The target is a peptidase C39-like domain-containing protein from Fusobacterium.

Target sequence: MTTNKIKNFQLFKQQKSDDCWIASCKMSIDYLNNTNYNYANLLKKAETISTGKQGGYDGILELLHLAAPTLSYQGEIVIDKTIDDFKNLIIKNIDNNRPVIVGLPGHAVVIIGYDSVSRVFITADPYTGKENQIKYGSVITDICYSLK

Starting binder sequence: NNEYDEWREAIKKELLKKVRRHKRMLKKGRKFSEISLNFSLEMIKKLKKMPVTKKDMKNKNELYELVKKQVKSEEGKKIMKEIEQ

This is the structural model for those sequences.
């Protein structure tokens, strides 16, 4: 399959300059559990994370566990790789309707699709509350996914 | 690639900040979740393969000793074996 996108994915705009990783969690939880998780409650739950309220895959995974424990997400710190090194993993997750959360420089977004002709991933970007794109060769800092 | 080199250094810097933060929190007696313990161990494992200063190495090693005291899970124990290999 050369292109695919998760259908009926609900976009959500972050409420503060630094809660992109929390908003990415909300969008992923809501899609996977067919819910509308109360964002104020999710923000409150993020205050209880054992390492403190901070992004990166540790914050994302702990928040997902606290708010939606049936979701089996795992994560990797990305140092010497680009998103292209995870292309097949991402495609597998999208083809199975599993959103993938990635860390970018100073940001977090949800991958919801791919286009192998254009060589882009389609993202739900909580900064704008809109869809955006990142190129297959983009540098990422973290990746969180549910299917190996 | 100059862009990748800059990004790699920024990621290393961010990991080292988290090492200091996690060490500080554990020294204060904070109890980490299993997820946070595993992340701390993965961070230590990644940094083992990177050039770091003597001070950064000390911070990393101190974090490892603090994390070891709290690890209970089989997954965490497996990661510790990988680090010590």

All structures and binding outcomes here are computational predictions, and none has been measured.

## Round 1: Positions 21, 32 and 39

The binder changed R to M at position 21, F to N at 32 and F to W at 39, and the modelled interaction got much weaker. R21 in helix 1 had hydrogen-bonded to the target's T51 and Q54, loop residue F32 had rested on S50 and T51, and F39 in helix 2 had met Y57, D58 and I77. The variant could not be placed reliably, so the starting sequence remained the working design.

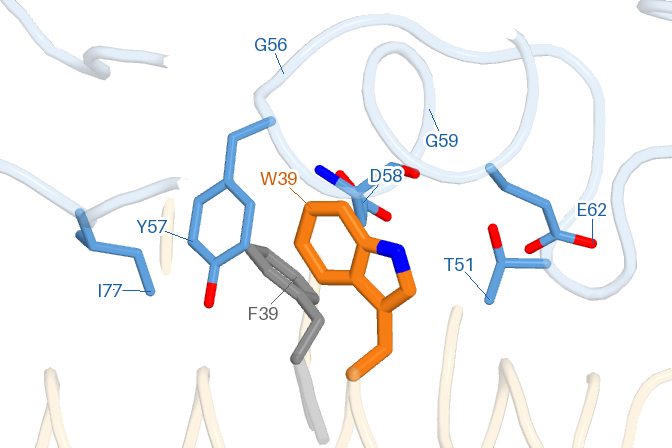
F39W is overlaid on the earlier pose near target Y57, D58 and I77, with the old side chain gray, the new one orange and the target blue. Here and below, any dashes link polar atoms that lie close in one sampled model; the description keeps to bonds found in a majority of the models.

## Round 2: Positions 39 and 42

Changing F to I at position 39 and E to I at 42, both in helix 2, was computed to be very unfavorable. E42 had only grazed the target's Y57 and I77. Branched isoleucine might fit this surface less well than F39's flat ring, but no dependable pose emerged to test that idea.

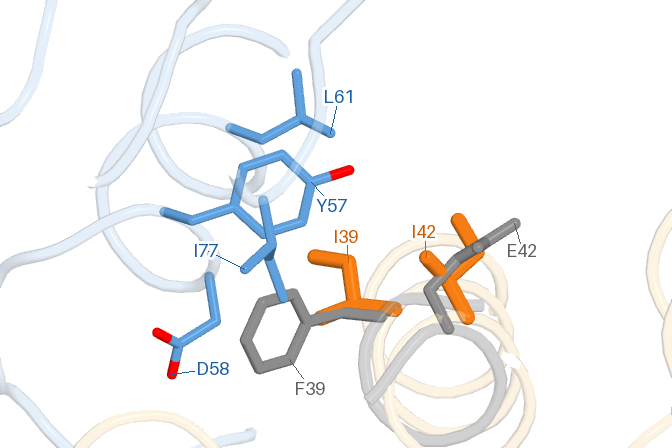
F39I and E42I are shown with target Y57, D58, L61 and I77.

## Round 3: Positions 22 and 60

With H to L at position 22 and K to L at 60, the modelled interaction got much stronger. In helix 1, H22 had skimmed the target's T51, Q54 and D58, whereas L22 packed against D58. Position 60, in helix 3, made no lasting contact either way. Binder W7 also moved from target V139 toward T82 and G137. Leucine favors helices and may have helped the binder settle, though neither change was tested alone. This became the working design.

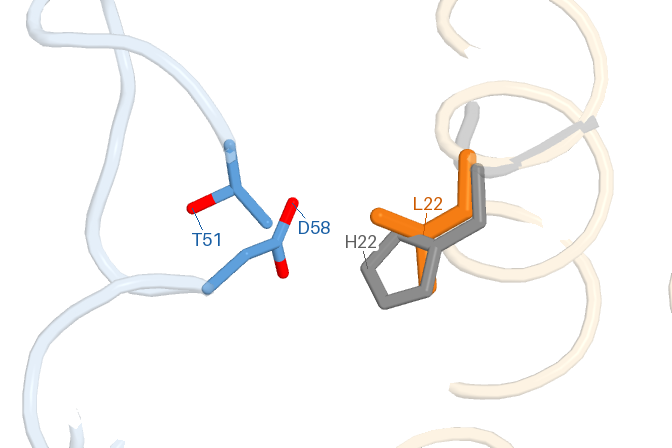
H22L is shown near target T51 and D58, with the old binder overlaid on the new pose.

## Round 4: Positions 25 and 46

M to L at position 25, with K to W at 46, was expected to hurt considerably. Both residues at 25, in helix 1, touched the target's T51. In helix 2, K46 had lain along I77 and I79, hydrogen-bonded to the I77 backbone and formed a salt bridge with D80. Tryptophan still touched I79 and D80 but lost I77 and the charge pairing, a plausible cost. The pair was dropped.

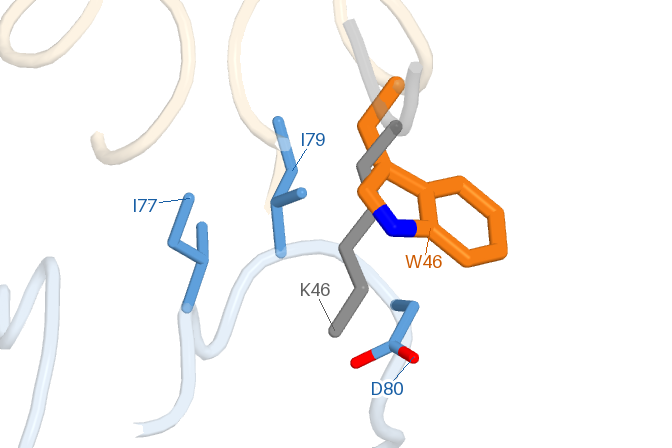
K46W is shown with target I77, I79 and D80.

## Round 5: Positions 8 and 15

Two helix 1 changes, R to Y at position 8 and L to Y at 15, made the modelled interaction much weaker. R8 had hydrogen-bonded to the target backbone at I79 and K81, while Y8 only brushed I79. Y15 kept leucine's contacts with I77, I79 and T141 and added backbone hydrogen bonds to V78 and T141. Those additions did not rescue the variant.

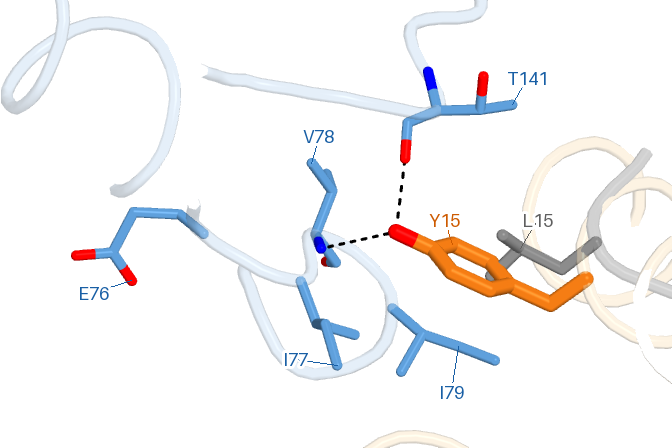
L15Y is shown with target I77, V78, I79 and T141.

## Round 6: Positions 25 and 39

M to T at position 25 and F to M at 39 were together computed to be about neutral. The shorter T25 lost the target's T51. F39 now lay against G75, E76, I77 and D142; methionine kept G75 and I77 and reached Y57, D58 and L61. Its flexible, nonpolar chain apparently could stand in for the ring. The working design stayed.

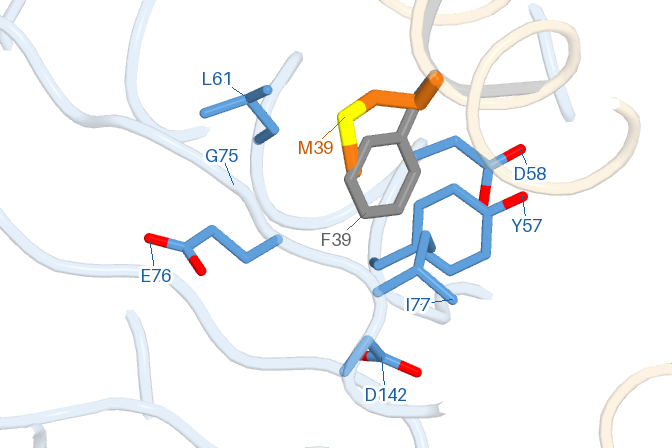
F39M is shown with target Y57, D58, L61, G75 and I77.

## Round 7: Positions 3 and 14

In helix 1, E to L at position 3 and E to M at 14 were computed to be unfavorable. L3 lost the glutamate's contact with target I83. E14 had packed against P105 and T141, but M14 hardly reached T141. Binder W7 also left T82, I83 and F86 for P105 and V139. Greasier side chains had not produced closer packing, and both were discarded.

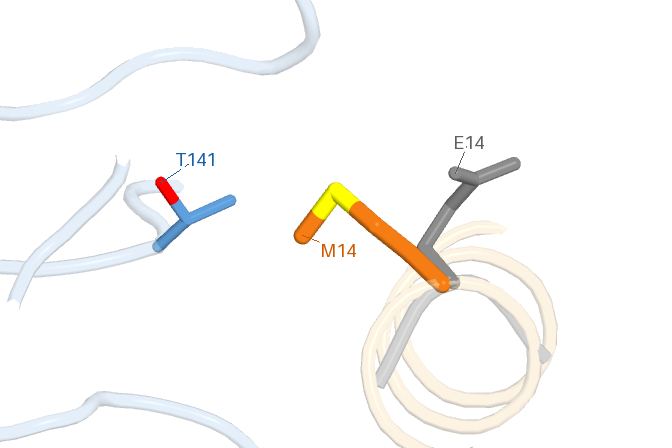
E14M is shown near target T141, with the old binder overlaid on the new pose.

## Round 8: Positions 14, 15 and 18

The modelled interaction weakened sharply after E to R at position 14, L to A at 15 and K to L at 18. R14 added hydrogen bonds to the target's Y57 and L104. However, A15 was too short to maintain leucine's packing on I77, I79 and T141, and L18 lost lysine's salt bridges to D58 and D142. Either loss along helix 1 could have outweighed the gain.

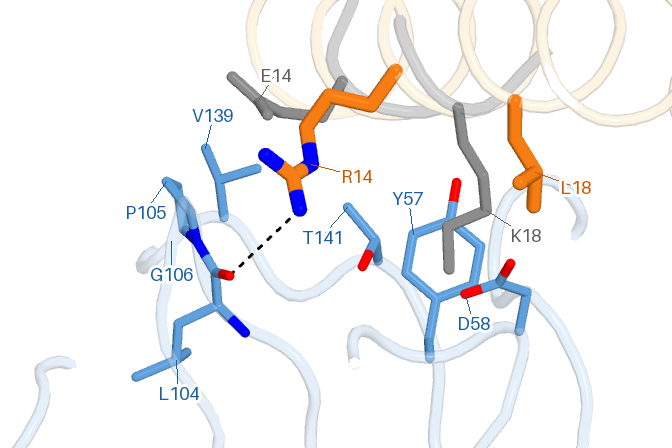
E14R and K18L are shown with target Y57, D58, L104, P105 and T141.

## Round 9: Positions 39 and 46

F to H at position 39, with K to Y at 46, left the modelled interaction essentially unchanged. H39 kept the target's I77 and hydrogen-bonded to D142. Y46 still lay along I77 and I79, replacing the D80 salt bridge with a hydrogen bond. Both rings combined packing with a polar group, which may explain the tolerance. Neither was carried forward.

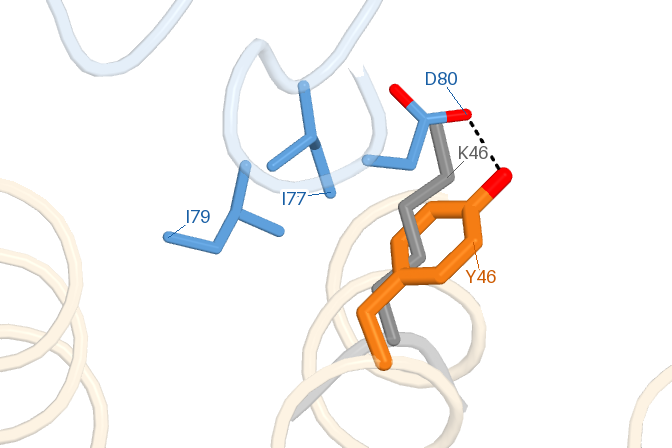
K46Y is shown with target I77, I79 and D80.

## Round 10: Positions 7, 8 and 11

W to F at position 7, R to Y at 8 and I to F at 11 were expected to hurt. W7 had contacted the target's K81, T82, I83, F86 and G137 and hydrogen-bonded to the S138 backbone. F7, unable to donate that bond, sat at P105, V139 and T141. Y8 bonded to the K81 and I140 backbones, and F11 added I77 to isoleucine's I79 and T141. The binder shifted, perhaps to accommodate the rings, and the set was rejected.

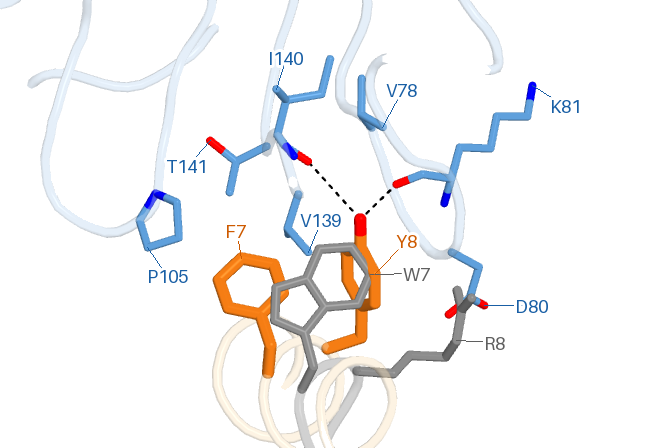
W7F and R8Y are shown near target K81, P105, V139 and I140, with the old binder overlaid on the new pose.

## Round 11: Positions 4, 7 and 79

Y to D at position 4, W to R at 7 and I to L at 79 were computed to be favorable. D4 kept tyrosine's contacts with target T82 and I83 and added a hydrogen bond to the I83 backbone. R7 retained the S138 backbone bond and gained one to K81. Exposed backbone groups plausibly suited these polar side chains. The binder's position 79, in helix 4, stayed off the interface. All three changes entered the working design, sharing the credit.

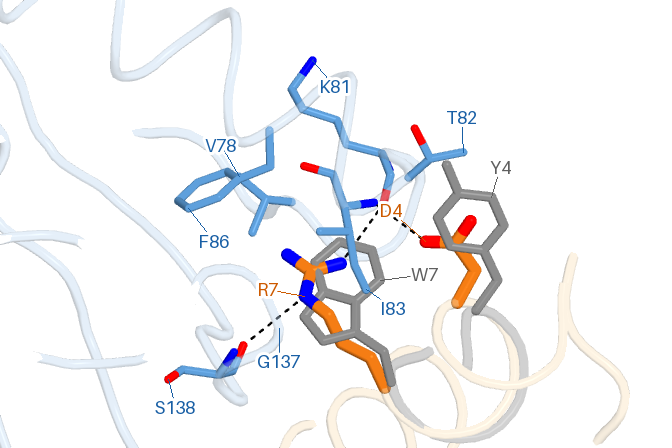
W7R and Y4D are shown with target K81, T82, I83, G137 and S138.

## Round 12: Positions 11, 30 and 32

The modelled interaction got weaker with I to A at position 11, R to N at 30 and F to E at 32. I11 had covered the target's I79, I140 and T141, whereas alanine reached only I79. In the binder's loop, N30 lost arginine's bond to the S50 backbone, and E32 lost phenylalanine's contact with T51. Thinner coverage at both sites probably contributed, and the changes were dropped.

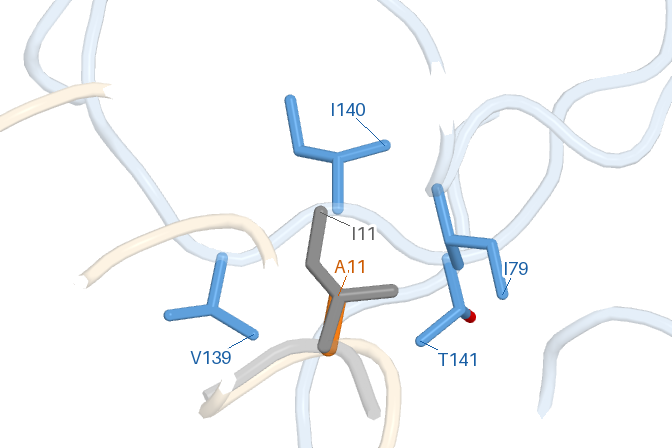
I11A is shown with target I79, V139, I140 and T141.

## Round 13: Positions 25, 36 and 78

M to L at position 25, S to T at 36 and K to A at 78 were expected to make little difference. L25 kept the target's T51 but lost Q54. In helix 2, S36 had hydrogen-bonded to S50, T51 and D58; threonine, also bearing a hydroxyl, bonded to E62 instead. Position 78, in helix 4, had no stable contact. The working design stood, and leucine's tolerance here pointed to W46 as the likelier problem in round 4.

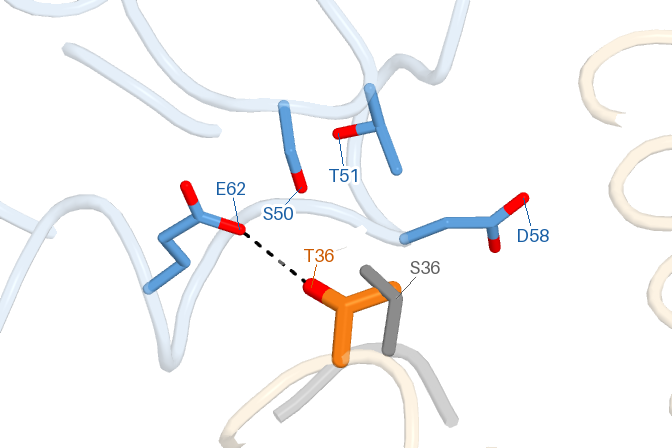
S36T is shown with target S50, T51, D58 and E62.

## Round 14: Positions 15, 25 and 32

L to D at position 15, M to Y at 25 and F to Y at 32 were computed to be strongly unfavorable. M25 and F32 had both rested on the target's T51, and L15 on I77, I79 and T141. Placing a charge against those isoleucines would probably be costly, but the variant gave no trustworthy pose from which to assign a cause.

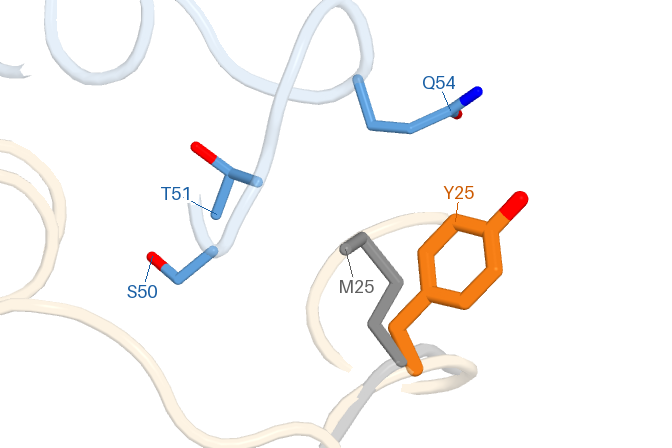
M25Y is overlaid on the earlier pose near target S50, T51 and Q54.

## Round 15: Positions 8 and 46

R to P at position 8, with K to L at 46, was expected to hurt badly. P8 touched the target's D80 instead of I79, and binder E3 and D4 lost contacts around T82 and I83, consistent with proline disturbing helix 1. L46 retained nonpolar packing on I77 and I79 but lost lysine's hydrogen bond and salt bridge. Neither change was kept.

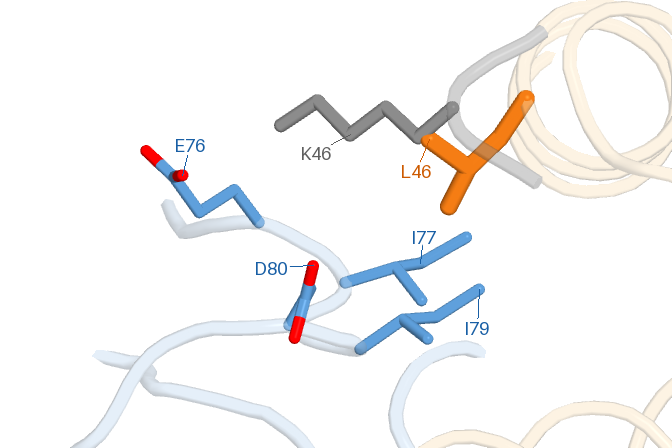
K46L is shown with target I77, I79 and D80.

## Round 16: Positions 4, 46 and 50

The modelled interaction held roughly steady with D to N at position 4, K to R at 46 and M to Y at 50. N4 preserved the bond to the target's I83 backbone, suggesting that a negative charge was unnecessary. R46 kept the I77 and I79 packing and the D80 salt bridge. Loop residue Y50 touched I79, as methionine had, and added a bond to D80. The working design was retained.

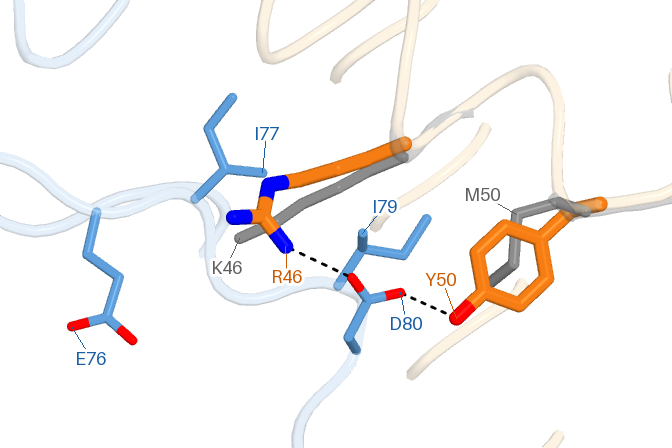
K46R and M50Y are shown with target I77, I79 and D80.

## Round 17: Positions 31 and 42

K to R at position 31 and E to R at 42 were computed to have little net effect and were not adopted. Both loop residues at 31 only grazed the target's S50. E42 had by now been hydrogen-bonding to Y57 and the I77 backbone, whereas R42 merely brushed G75. Those bonds seemed dispensable, although a new salt bridge from binder K18 to target D142 may have compensated.

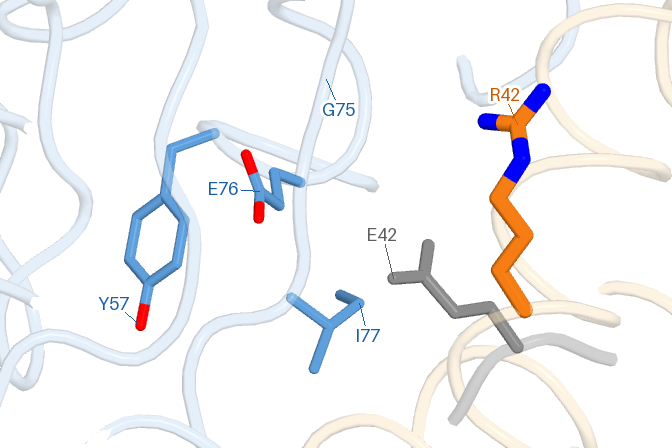
E42R is shown with target Y57, G75, E76 and I77.

## Round 18: Positions 7, 11 and 15

R to N at position 7, I to V at 11 and L to F at 15 weakened the modelled interaction greatly. N7 bonded to the target's G137 and S138 backbones but lost K81. The smaller V11 kept I79 while giving up I140 and T141. F15 had the same partners as leucine, though its ring may have fitted less well. The set was discarded.

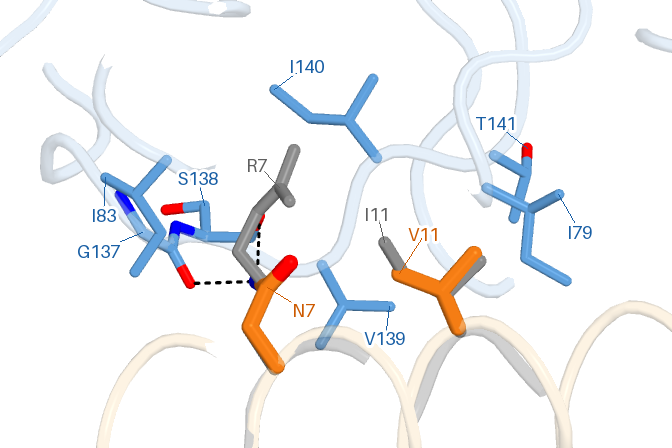
R7N and I11V are shown with target I79, I83, G137, S138, I140 and T141.

## Round 19: Positions 4, 35 and 46

D to L at position 4, I to L at 35 and K to Y at 46 were computed to be highly unfavorable. L4 lost hold of the target's T82 and I83. In helix 2, L35 kept L61 and E62 but lost D58 and H65. Y46 touched I79 and D80 without the I77 contact or D80 hydrogen bond it had made in round 9, so its tolerance apparently depended on context.

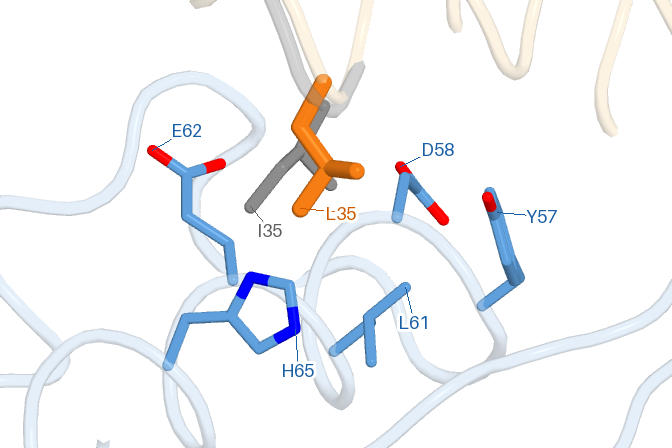
I35L is shown with target D58, L61, E62 and H65.

## The resulting design

The best design came from round 11 and carried Y4D, W7R, H22L, K60L and I79L. Its modelled interaction was much stronger than the starting binder's, and its interface was confidently predicted.

Final binder sequence: NNEDDERREAIKKELLKKVRRLKRMLKKGRKFSEISLNFSLEMIKKLKKMPVTKKDMKNLNELYELVKKQVKSEEGKKLMKEIEQ

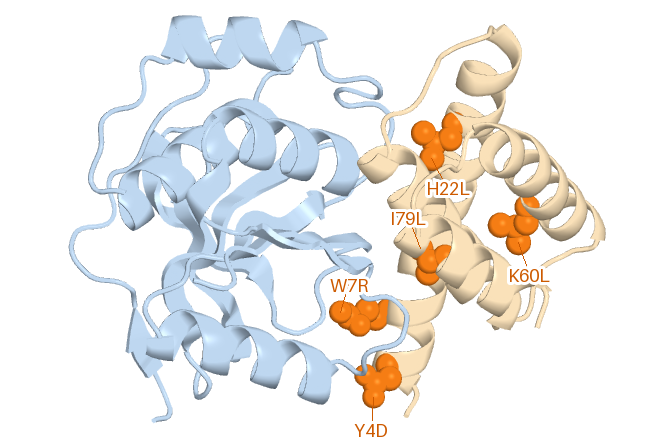
The final complex shows the target in pale blue, the binder in pale orange and side chains that differ from the start as orange spheres.

The predictions favored medium-sized nonpolar side chains against the target's I77, I79 and T141, supplied by binder I11 and L15. Every variant that shrank, enlarged or charged either position fared worse, though always alongside other changes. Near the start of helix 1, they favored hydrogen-bonding residues at 4 and 7 facing the target backbone at K81, I83 and S138, with R8 and E14 retained. The target's acidic D58 and D142 appeared to suit binder K18, with L22 nearby.

On helix 2, the predictions favored I35 against target L61 and H65, a hydroxyl at 36, and phenylalanine at 39, where methionine and histidine were also tolerated. Position 46 did best with a long side chain that both lay along target I77 and I79 and made a polar bond to D80, as lysine and arginine did. Binder R30 and F32 were best left beside target S50 and T51. The choices to avoid were proline within helix 1, aromatic rings at 8, 11 or 15, and nonpolar replacements that gave up the polar bonds at 4, 18 or 46.